The target was an AraC family ligand binding domain-containing protein from an unclassified Citrobacter: MRILRDSDFFLSEQHALCLFSMNHQLMEDVHGHDFDEIVIVRNGSGFHIINDAVRFICQGDFFLVTTNDTHSYISTNNLSVINVLVRKVRNFHFLQSIDTLAGLMLRKTSSAE

The starting design was a 70-residue minibinder: SDEAREEFIAFLEELLEAAEEQYDEVEAEEKDGDPSEEEQEYLRRIIEQNSRMIDLLEEALRILREVRRR

Predicted starting complex, target first:
Amino acid sequence: MRILRDSDFFLSEQHALCLFSMNHQLMEDVHGHDFDEIVIVRNGSGFHIINDAVRFICQGDFFLVTTNDTHSYISTNNLSVINVLVRKVRNFHFLQSIDTLAGLMLRKTSSAE
Amino acid sequence: SDEAREEFIAFLEELLEAAEEQYDEVEAEEKDGDPSEEEQEYLRRIIEQNSRMIDLLEEALRILREVRRR
Repeated sequence: MRILRDSDFFLSEQHALCLFSMNHQLMEDVHGHDFDEIVIVRNGSGFHIINDAVRFICQGDFFLVTTNDTHSYISTNNLSVINVLVRKVRNFHFLQSIDTLAGLMLRKTSSAE
Repeated sequence: SDEAREEFIAFLEELLEAAEEQYDEVEAEEKDGDPSEEEQEYLRRIIEQNSRMIDLLEEALRILREVRRR
């Protein structure tokens, strides 16, 4: 399994954030990262697999992929996404906000659907 | 969920504010800092990347705010 490295994406040590869009997100093999990633679906649809959990995704959906997660995309249909990459090793005041967001996006004991 | 969406919107708003502040700092350093030729090229690349990042943050916020109505 491949681990994507922050050194391949971030321009400098001064940047804690890196954003880019994928106009045609194709199917990707299972991979992880040494940084956190938040994905926003801009257009299209597909299936996102994170740690063996499959979810249908479409415009306006968003999800968090932490350094502890692996994920892939399958059966995409004109999928366009915005990727928000957050460097885990920097000590920024908004890192507490990421932990709070992760808790809201993850389920522990029950689903509220 | 609505709570997660609102928290994410607030998070992106904080990121946008931070990105705009950083853009202003780097732009000032390029103009006033007396950088070498190599440093000047590096600073220009950072400025370009920050500008693109700001644009994408604004688009992400528009998408999340629009879909919130559904």

The binder began with two helices against the target. The first lay across a hydrophobic surface including target Ile38, Phe62, Phe94 and Leu101. The second ran from target Leu11, past the Leu17–Phe20 strand, to Arg42. All structures and binding outcomes here were computational predictions, with none measured experimentally.

## Variant 1

Together, R45K, Q49E and E59Q seemed not to matter for predicted binding. Binder Gln59 replaced a salt bridge to target Arg42 with a hydrogen bond, which may have been an adequate substitute. Binder Glu49 still rested on target Leu11, while Lys45 had no stable partner.

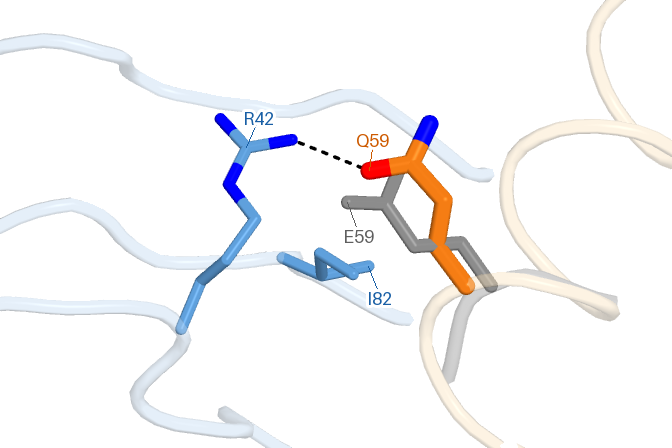
E59Q near target Arg42 and Ile82, with the old side chain gray, the new one orange and target residues blue. The close-ups each come from a single predicted structure, whose polar contacts are dashed; only those that persist from model to model count as bonds in the text.

## Variant 2

The E7D, Q22L, E59Q variant was predicted to preserve affinity. Binder Gln59 again hydrogen-bonded to target Arg42. The shorter Asp7 kept target Leu104 but lost Leu101, and binder Leu22 gave up a faint contact with target His15.

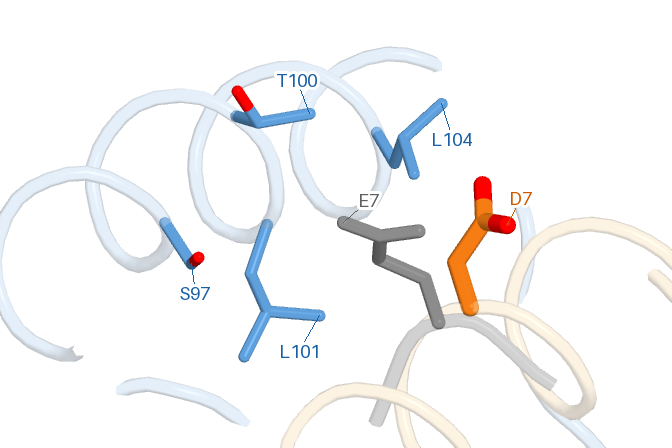
E7D near target Ser97, Thr100, Leu101 and Leu104.

## Variant 3

The changes Q22W, N50A and L57M were neutral for computed affinity. Binder Trp22 leaned more fully on target His15, and flexible Met57 covered target Leu19 as leucine had. Binder position 50 had no lasting contact before or after.

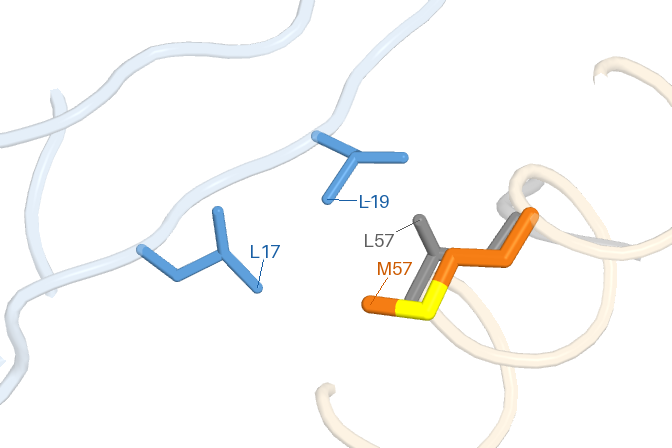
L57M near target Leu17 and Leu19.

## Variant 4

With L64Q, predicted affinity increased, and this variant became the current lead. Binder Gln64, late in the second helix, retained leucine's contact with target Phe62 and added a hydrogen bond to the Gly60 backbone. Its amide probably suited this spot, where an accessible backbone bordered an aromatic ring.

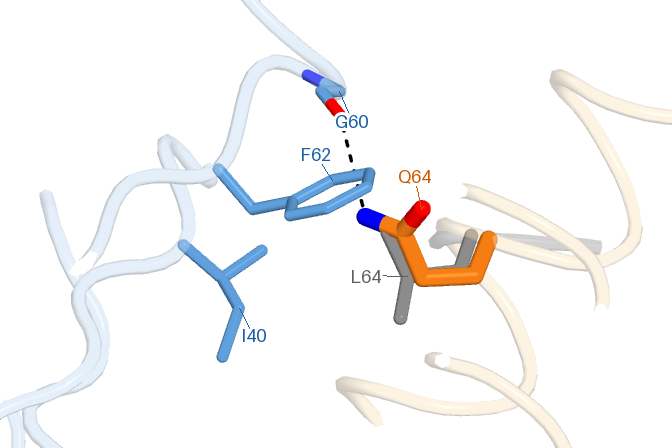
L64Q near target Ile40, Gly60 and Phe62.

## Variant 5

The F11D, E14L, I63L mutant was expected to bind much like the current lead. Binder position 11 left target Ile38, Phe94 and Leu101 for Met105 and a possibly compensating salt bridge with Lys108. Binder Leu14 could not keep glutamate's hydrogen bond to target Ser97, and Leu63 shifted from target Arg42 to Gln59 and Gly60.

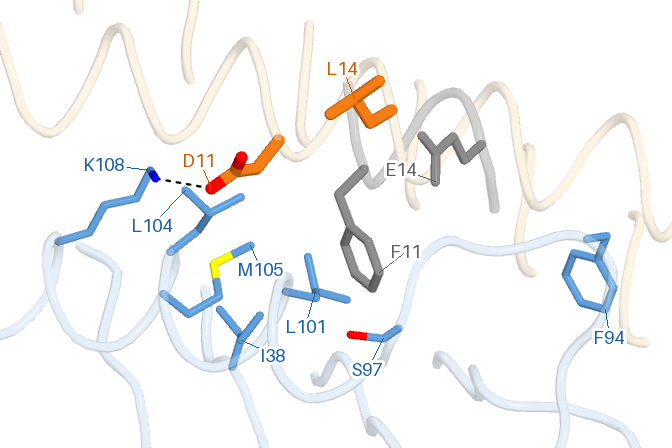
F11D and E14L near target Ile38, Phe94, Ser97, Leu101 and Lys108.

## Variant 6

Combining E3R, F11M and I46N appeared to leave modelled binding unchanged. Binder Met11 stayed on the hydrophobic patch, keeping target Ile38 and trading Phe94 and Leu101 for Ser97 and Ile98. Binder Arg3 settled against target Leu104, while Asn46 kept target Leu11 but lost His15.

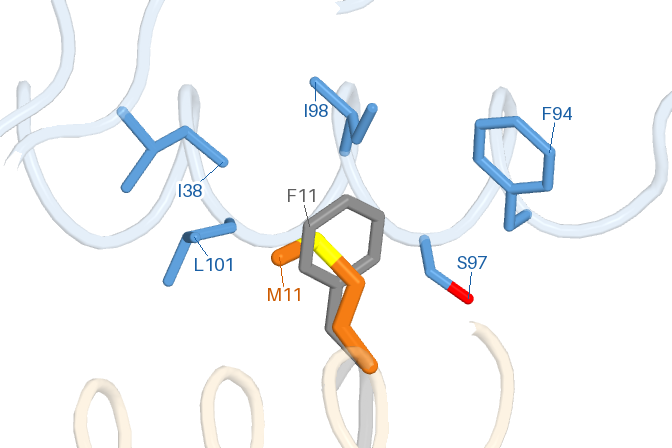
F11M near target Ile38, Phe94, Ser97, Ile98 and Leu101.

## Variant 7

The L15A, I46S, Q49F variant was predicted to enhance affinity and became the current lead. Where binder Gln49 had met only target Leu11, the phenylalanine ring also reached His15 and Cys18. The smaller binder Ala15 and Ser46 surrendered most of their packing, while Tyr42 gained target Leu11 and Arg5 paired with target Glu113. Broader coverage by the ring was a plausible cause, though it was not tested alone.

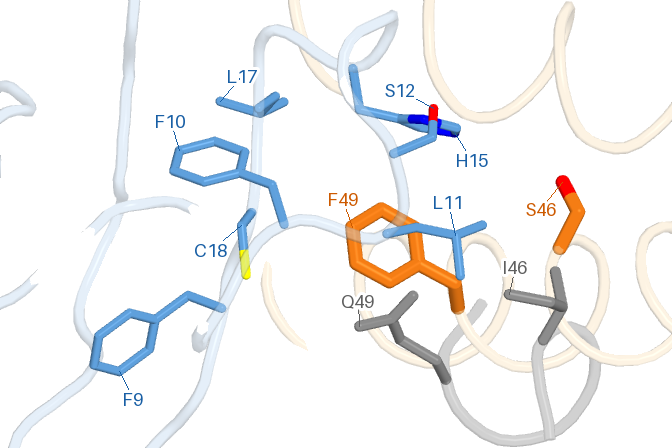
Q49F and I46S near target Leu11, His15, Leu17 and Cys18.

## Variant 8

The changes R5Y, E7Q and A60S reduced predicted affinity. Binder Tyr5 kept arginine's contacts with target Gly60 and Phe62 but lacked the charge to pair with Glu113. Binder Gln7 packed more fully on target Leu104, and Ser60 put a hydroxyl near the hydrophobic target Ile40 and Ile82. Either the lost charge or the added hydroxyl could have contributed.

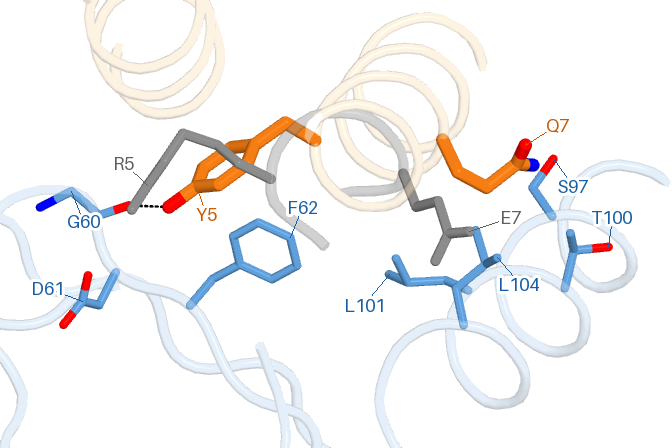
R5Y and E7Q near target Gly60, Phe62, Leu101 and Leu104.

## Variant 9

With F8L, Q22H and M53N, computed affinity rose, and all three were carried into the current lead. Binder Met53 had packed along target Leu17–Leu19, whereas Asn53 hydrogen-bonded to the Leu17 and Leu19 backbone. An amide can both donate and accept, which suits an exposed strand edge.

Binder Leu8 kept target Ile38, Ile40 and Phe62 but lost Met105, and His22 met target His15. Binder Asn50 and Arg52 gained hydrogen bonds to target His15 and the Leu19 backbone, respectively, although the Glu113 salt bridge disappeared. This new polar network may have explained the gain.

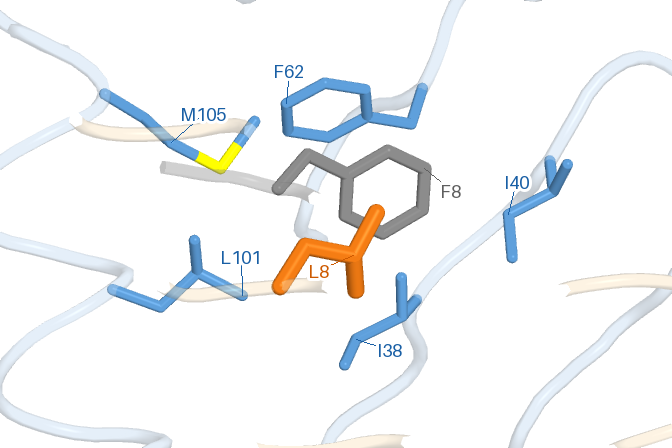
F8L near target Ile38, Ile40, Phe62, Leu101 and Met105.

## Variant 10

The F11L mutant was expected to bind about as well as the current lead. Binder Leu11 lost target Phe94 but kept Ile38, Ser97 and Ile98, suggesting that an aromatic ring was dispensable here.

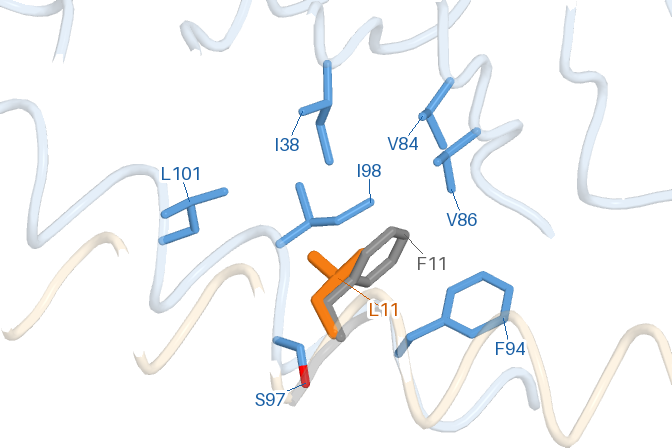
F11L near target Ile38, Phe94, Ser97 and Ile98.

## Variant 11

L8G, Y42I and R45M together seemed to make little difference to predicted binding. Binder Gly8 abandoned target Ile38, Ile40 and Phe62, Ile42 lost tyrosine's contacts with target Leu11 and Ser12, and Met45 remained peripheral. New packing by binder Ala60 on target Ile40 and Gln64 on target Phe62 may have offset the losses.

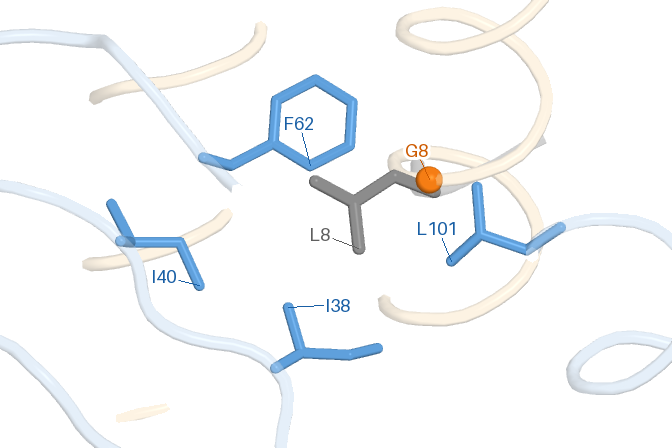
L8G near target Ile38, Ile40, Phe62 and Leu101.

## Variant 12

The E7D, L12S, R45Q variant preserved modelled affinity. Binder Asp7 retained only target Leu104, losing Thr100, Leu101 and a hydrogen bond to Ser97. Binder Ser12 dropped a marginal contact with target Ile40, while Gln45 packed against target Leu11. Glutamate's longer reach at binder position 7 again appeared optional.

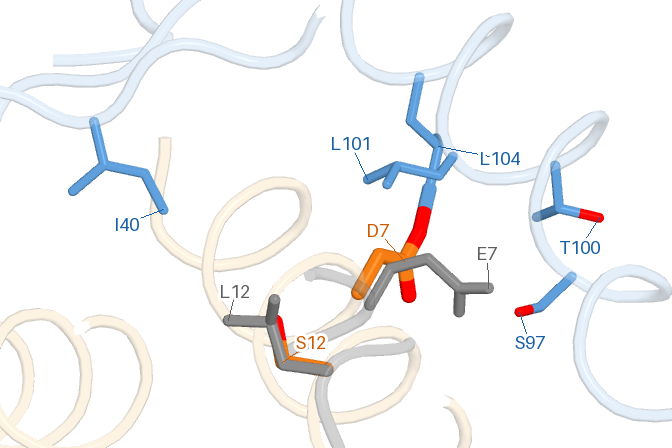
E7D and L12S near target Ile40, Ser97, Thr100, Leu101 and Leu104.

## Variant 13

The changes A15M, L56I and E59D lowered predicted affinity. Binder Met15 added target Val84, Ile56 added target Ile82, and Asp59 kept the salt bridge to target Arg42. Elsewhere, binder Asn50, Ile63 and Val67 lost their contacts with target His15, Ile40 and Gly60, respectively, so the local gains may have disturbed the second helix's fit.

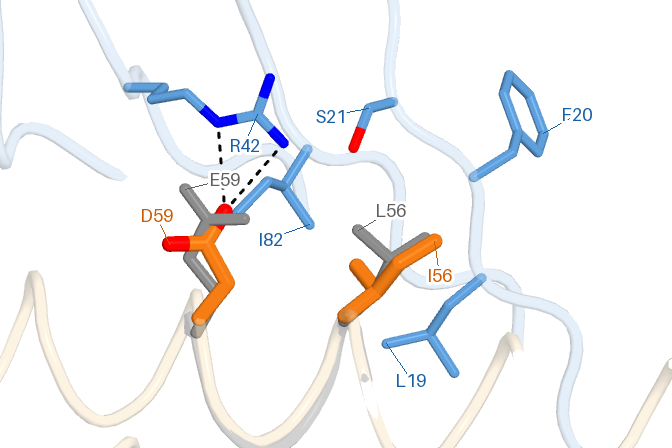
L56I and E59D near target Leu19, Phe20, Arg42 and Ile82.

## Variant 14

With S1K, E14D and N53E, computed affinity decreased. Binder Glu53 still touched target Leu19 but lost both backbone hydrogen bonds, a plausible cause given that a carboxylate cannot donate as an amide does. Binder Lys1 also lost a backbone hydrogen bond to target Glu113, and Asp14 only grazed target Phe94.

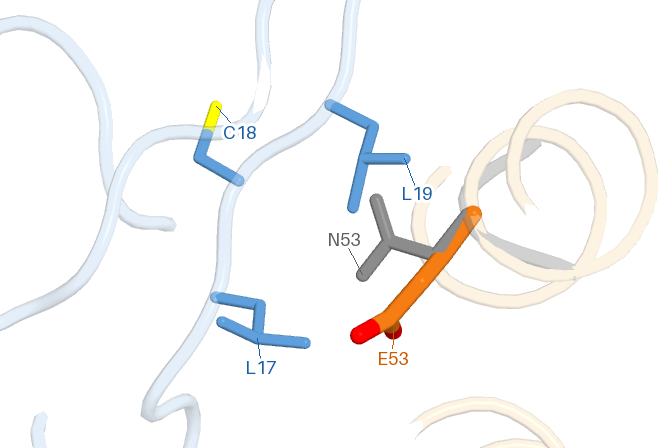
N53E near target Leu17, Cys18 and Leu19.

## Variant 15

The R5E, E7R, Q64E mutant was expected to match the current lead's binding. Binder positions 5 and 64 both lost their hydrogen bonds to the target Gly60 backbone, while Arg7 kept packing on target Thr100, Leu101 and Leu104. New contacts elsewhere, including binder Ser46 bonding to target His15, may have compensated.

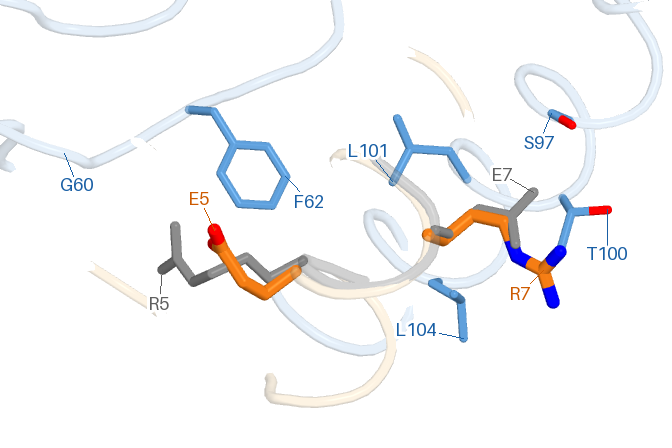
E7R and R5E near target Gly60, Phe62, Thr100, Leu101 and Leu104.

## Variant 16

L8E, E14A and R70F seemed to have no net effect on predicted binding. The charged binder Glu8 lost target Ile38 and Ile40, but binder Ala60 picked up Ile40, as in variant 11. Binder Ala14 still touched target Phe94, and Phe70 lost arginine's hydrogen bond to target Gln59.

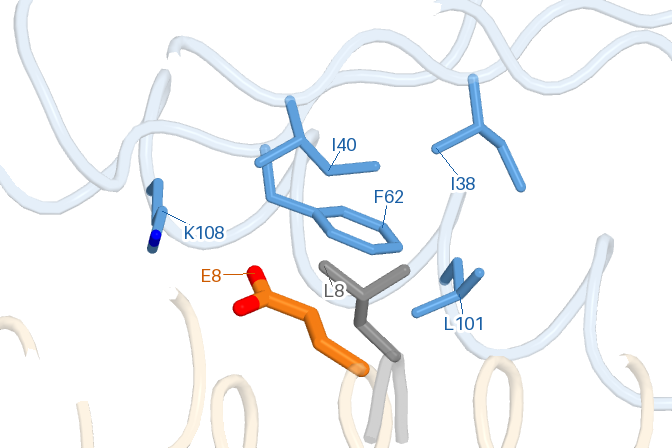
L8E near target Ile38, Ile40, Phe62, Leu101 and Lys108.

## Variant 17

The S1T, R45N, E59K variant was predicted to lower affinity sharply. Binder Lys59 placed a positive charge beside target Arg42, replacing the salt bridge. Since neutral glutamine had been tolerated in earlier variants, repulsion was the likeliest explanation. Binder Thr1 also exchanged target Glu113 for Lys108, and Asn45 packed on target Leu11.

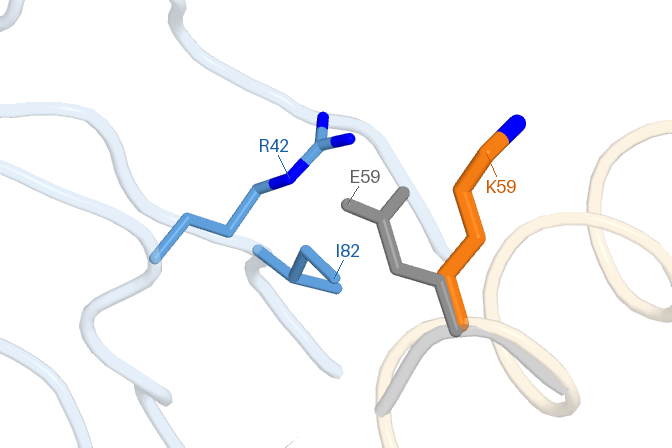
E59K near target Arg42 and Ile82.

## Variant 18

The changes S1E, F49H and L57F greatly reduced modelled affinity. Binder His49 kept the ring contacts and added a hydrogen bond to the target Leu17 backbone, Phe57 spread from target Leu19 onto Leu17, and Glu1 lost target Glu113. Binder Asn50, Ile63 and Val67 again lost contacts. The bulkier Phe57 may have displaced the helix, but the contacts did not clearly explain so large a drop.

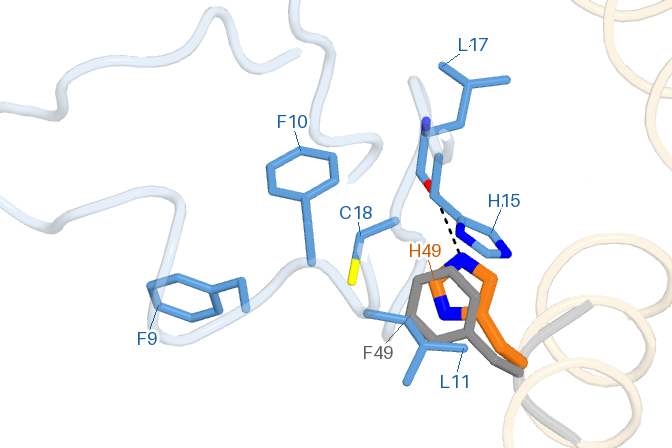
F49H near target Leu11, His15, Leu17 and Cys18.

## Variant 19

With E14Y, L57Y and A60M, predicted affinity fell steeply. Binder Met60 pressed on target Leu19, Ile40, Ile82 and Val84, where alanine had made only light contact. Binder Tyr57 stayed on target Leu19, and Tyr14 lost target Phe94. Binder Leu8, His22 and Tyr42 also lost contacts, suggesting that added bulk pushed the binder out of position.

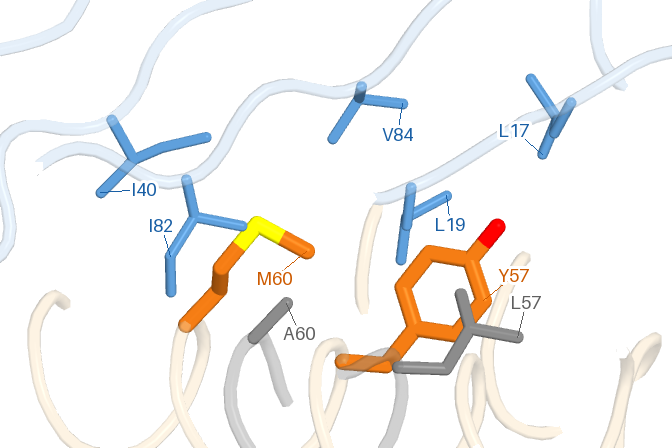
A60M and L57Y near target Leu17, Leu19, Ile40, Ile82 and Val84.

## The final design

Variant 9 was the best overall, carrying F8L, L15A, Q22H, I46S, Q49F, M53N and L64Q. It was predicted to bind far better than the starting design, with a confidently modelled interface.

Its sequence was: SDEAREELIAFLEEALEAAEEHYDEVEAEEKDGDPSEEEQEYLRRSIEFNSRNIDLLEEALRIQREVRRR

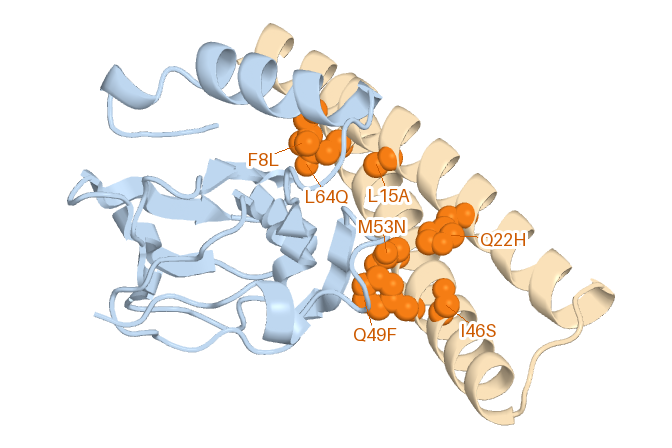
The final complex, with the target pale blue, the binder pale orange and side chains differing from the start as orange spheres.

## What the target wanted

The predictions favored hydrophobic coverage combined with hydrogen bonds to the target backbone. On the binder's second helix, that meant Phe49 over target Leu11, His15 and Cys18, Asn53 along the target Leu17–Leu19 backbone, and Gln64 beside target Gly60. Only Gln64's benefit was isolated, and its bond was later lost in a variant that held level.

Binder position 57 suited leucine or methionine against target Leu19, position 60 a small alanine, and position 59 glutamate or glutamine facing target Arg42. On the first helix, binder Leu8 and Phe11 covered the patch around target Ile38, but both tolerated very different replacements.

The predictions argued most against a positive charge at binder position 59, aromatic rings at 57 and bulk at 60, and more mildly against a carboxylate at 53. Each of these warnings was inferred from variants carrying several changes.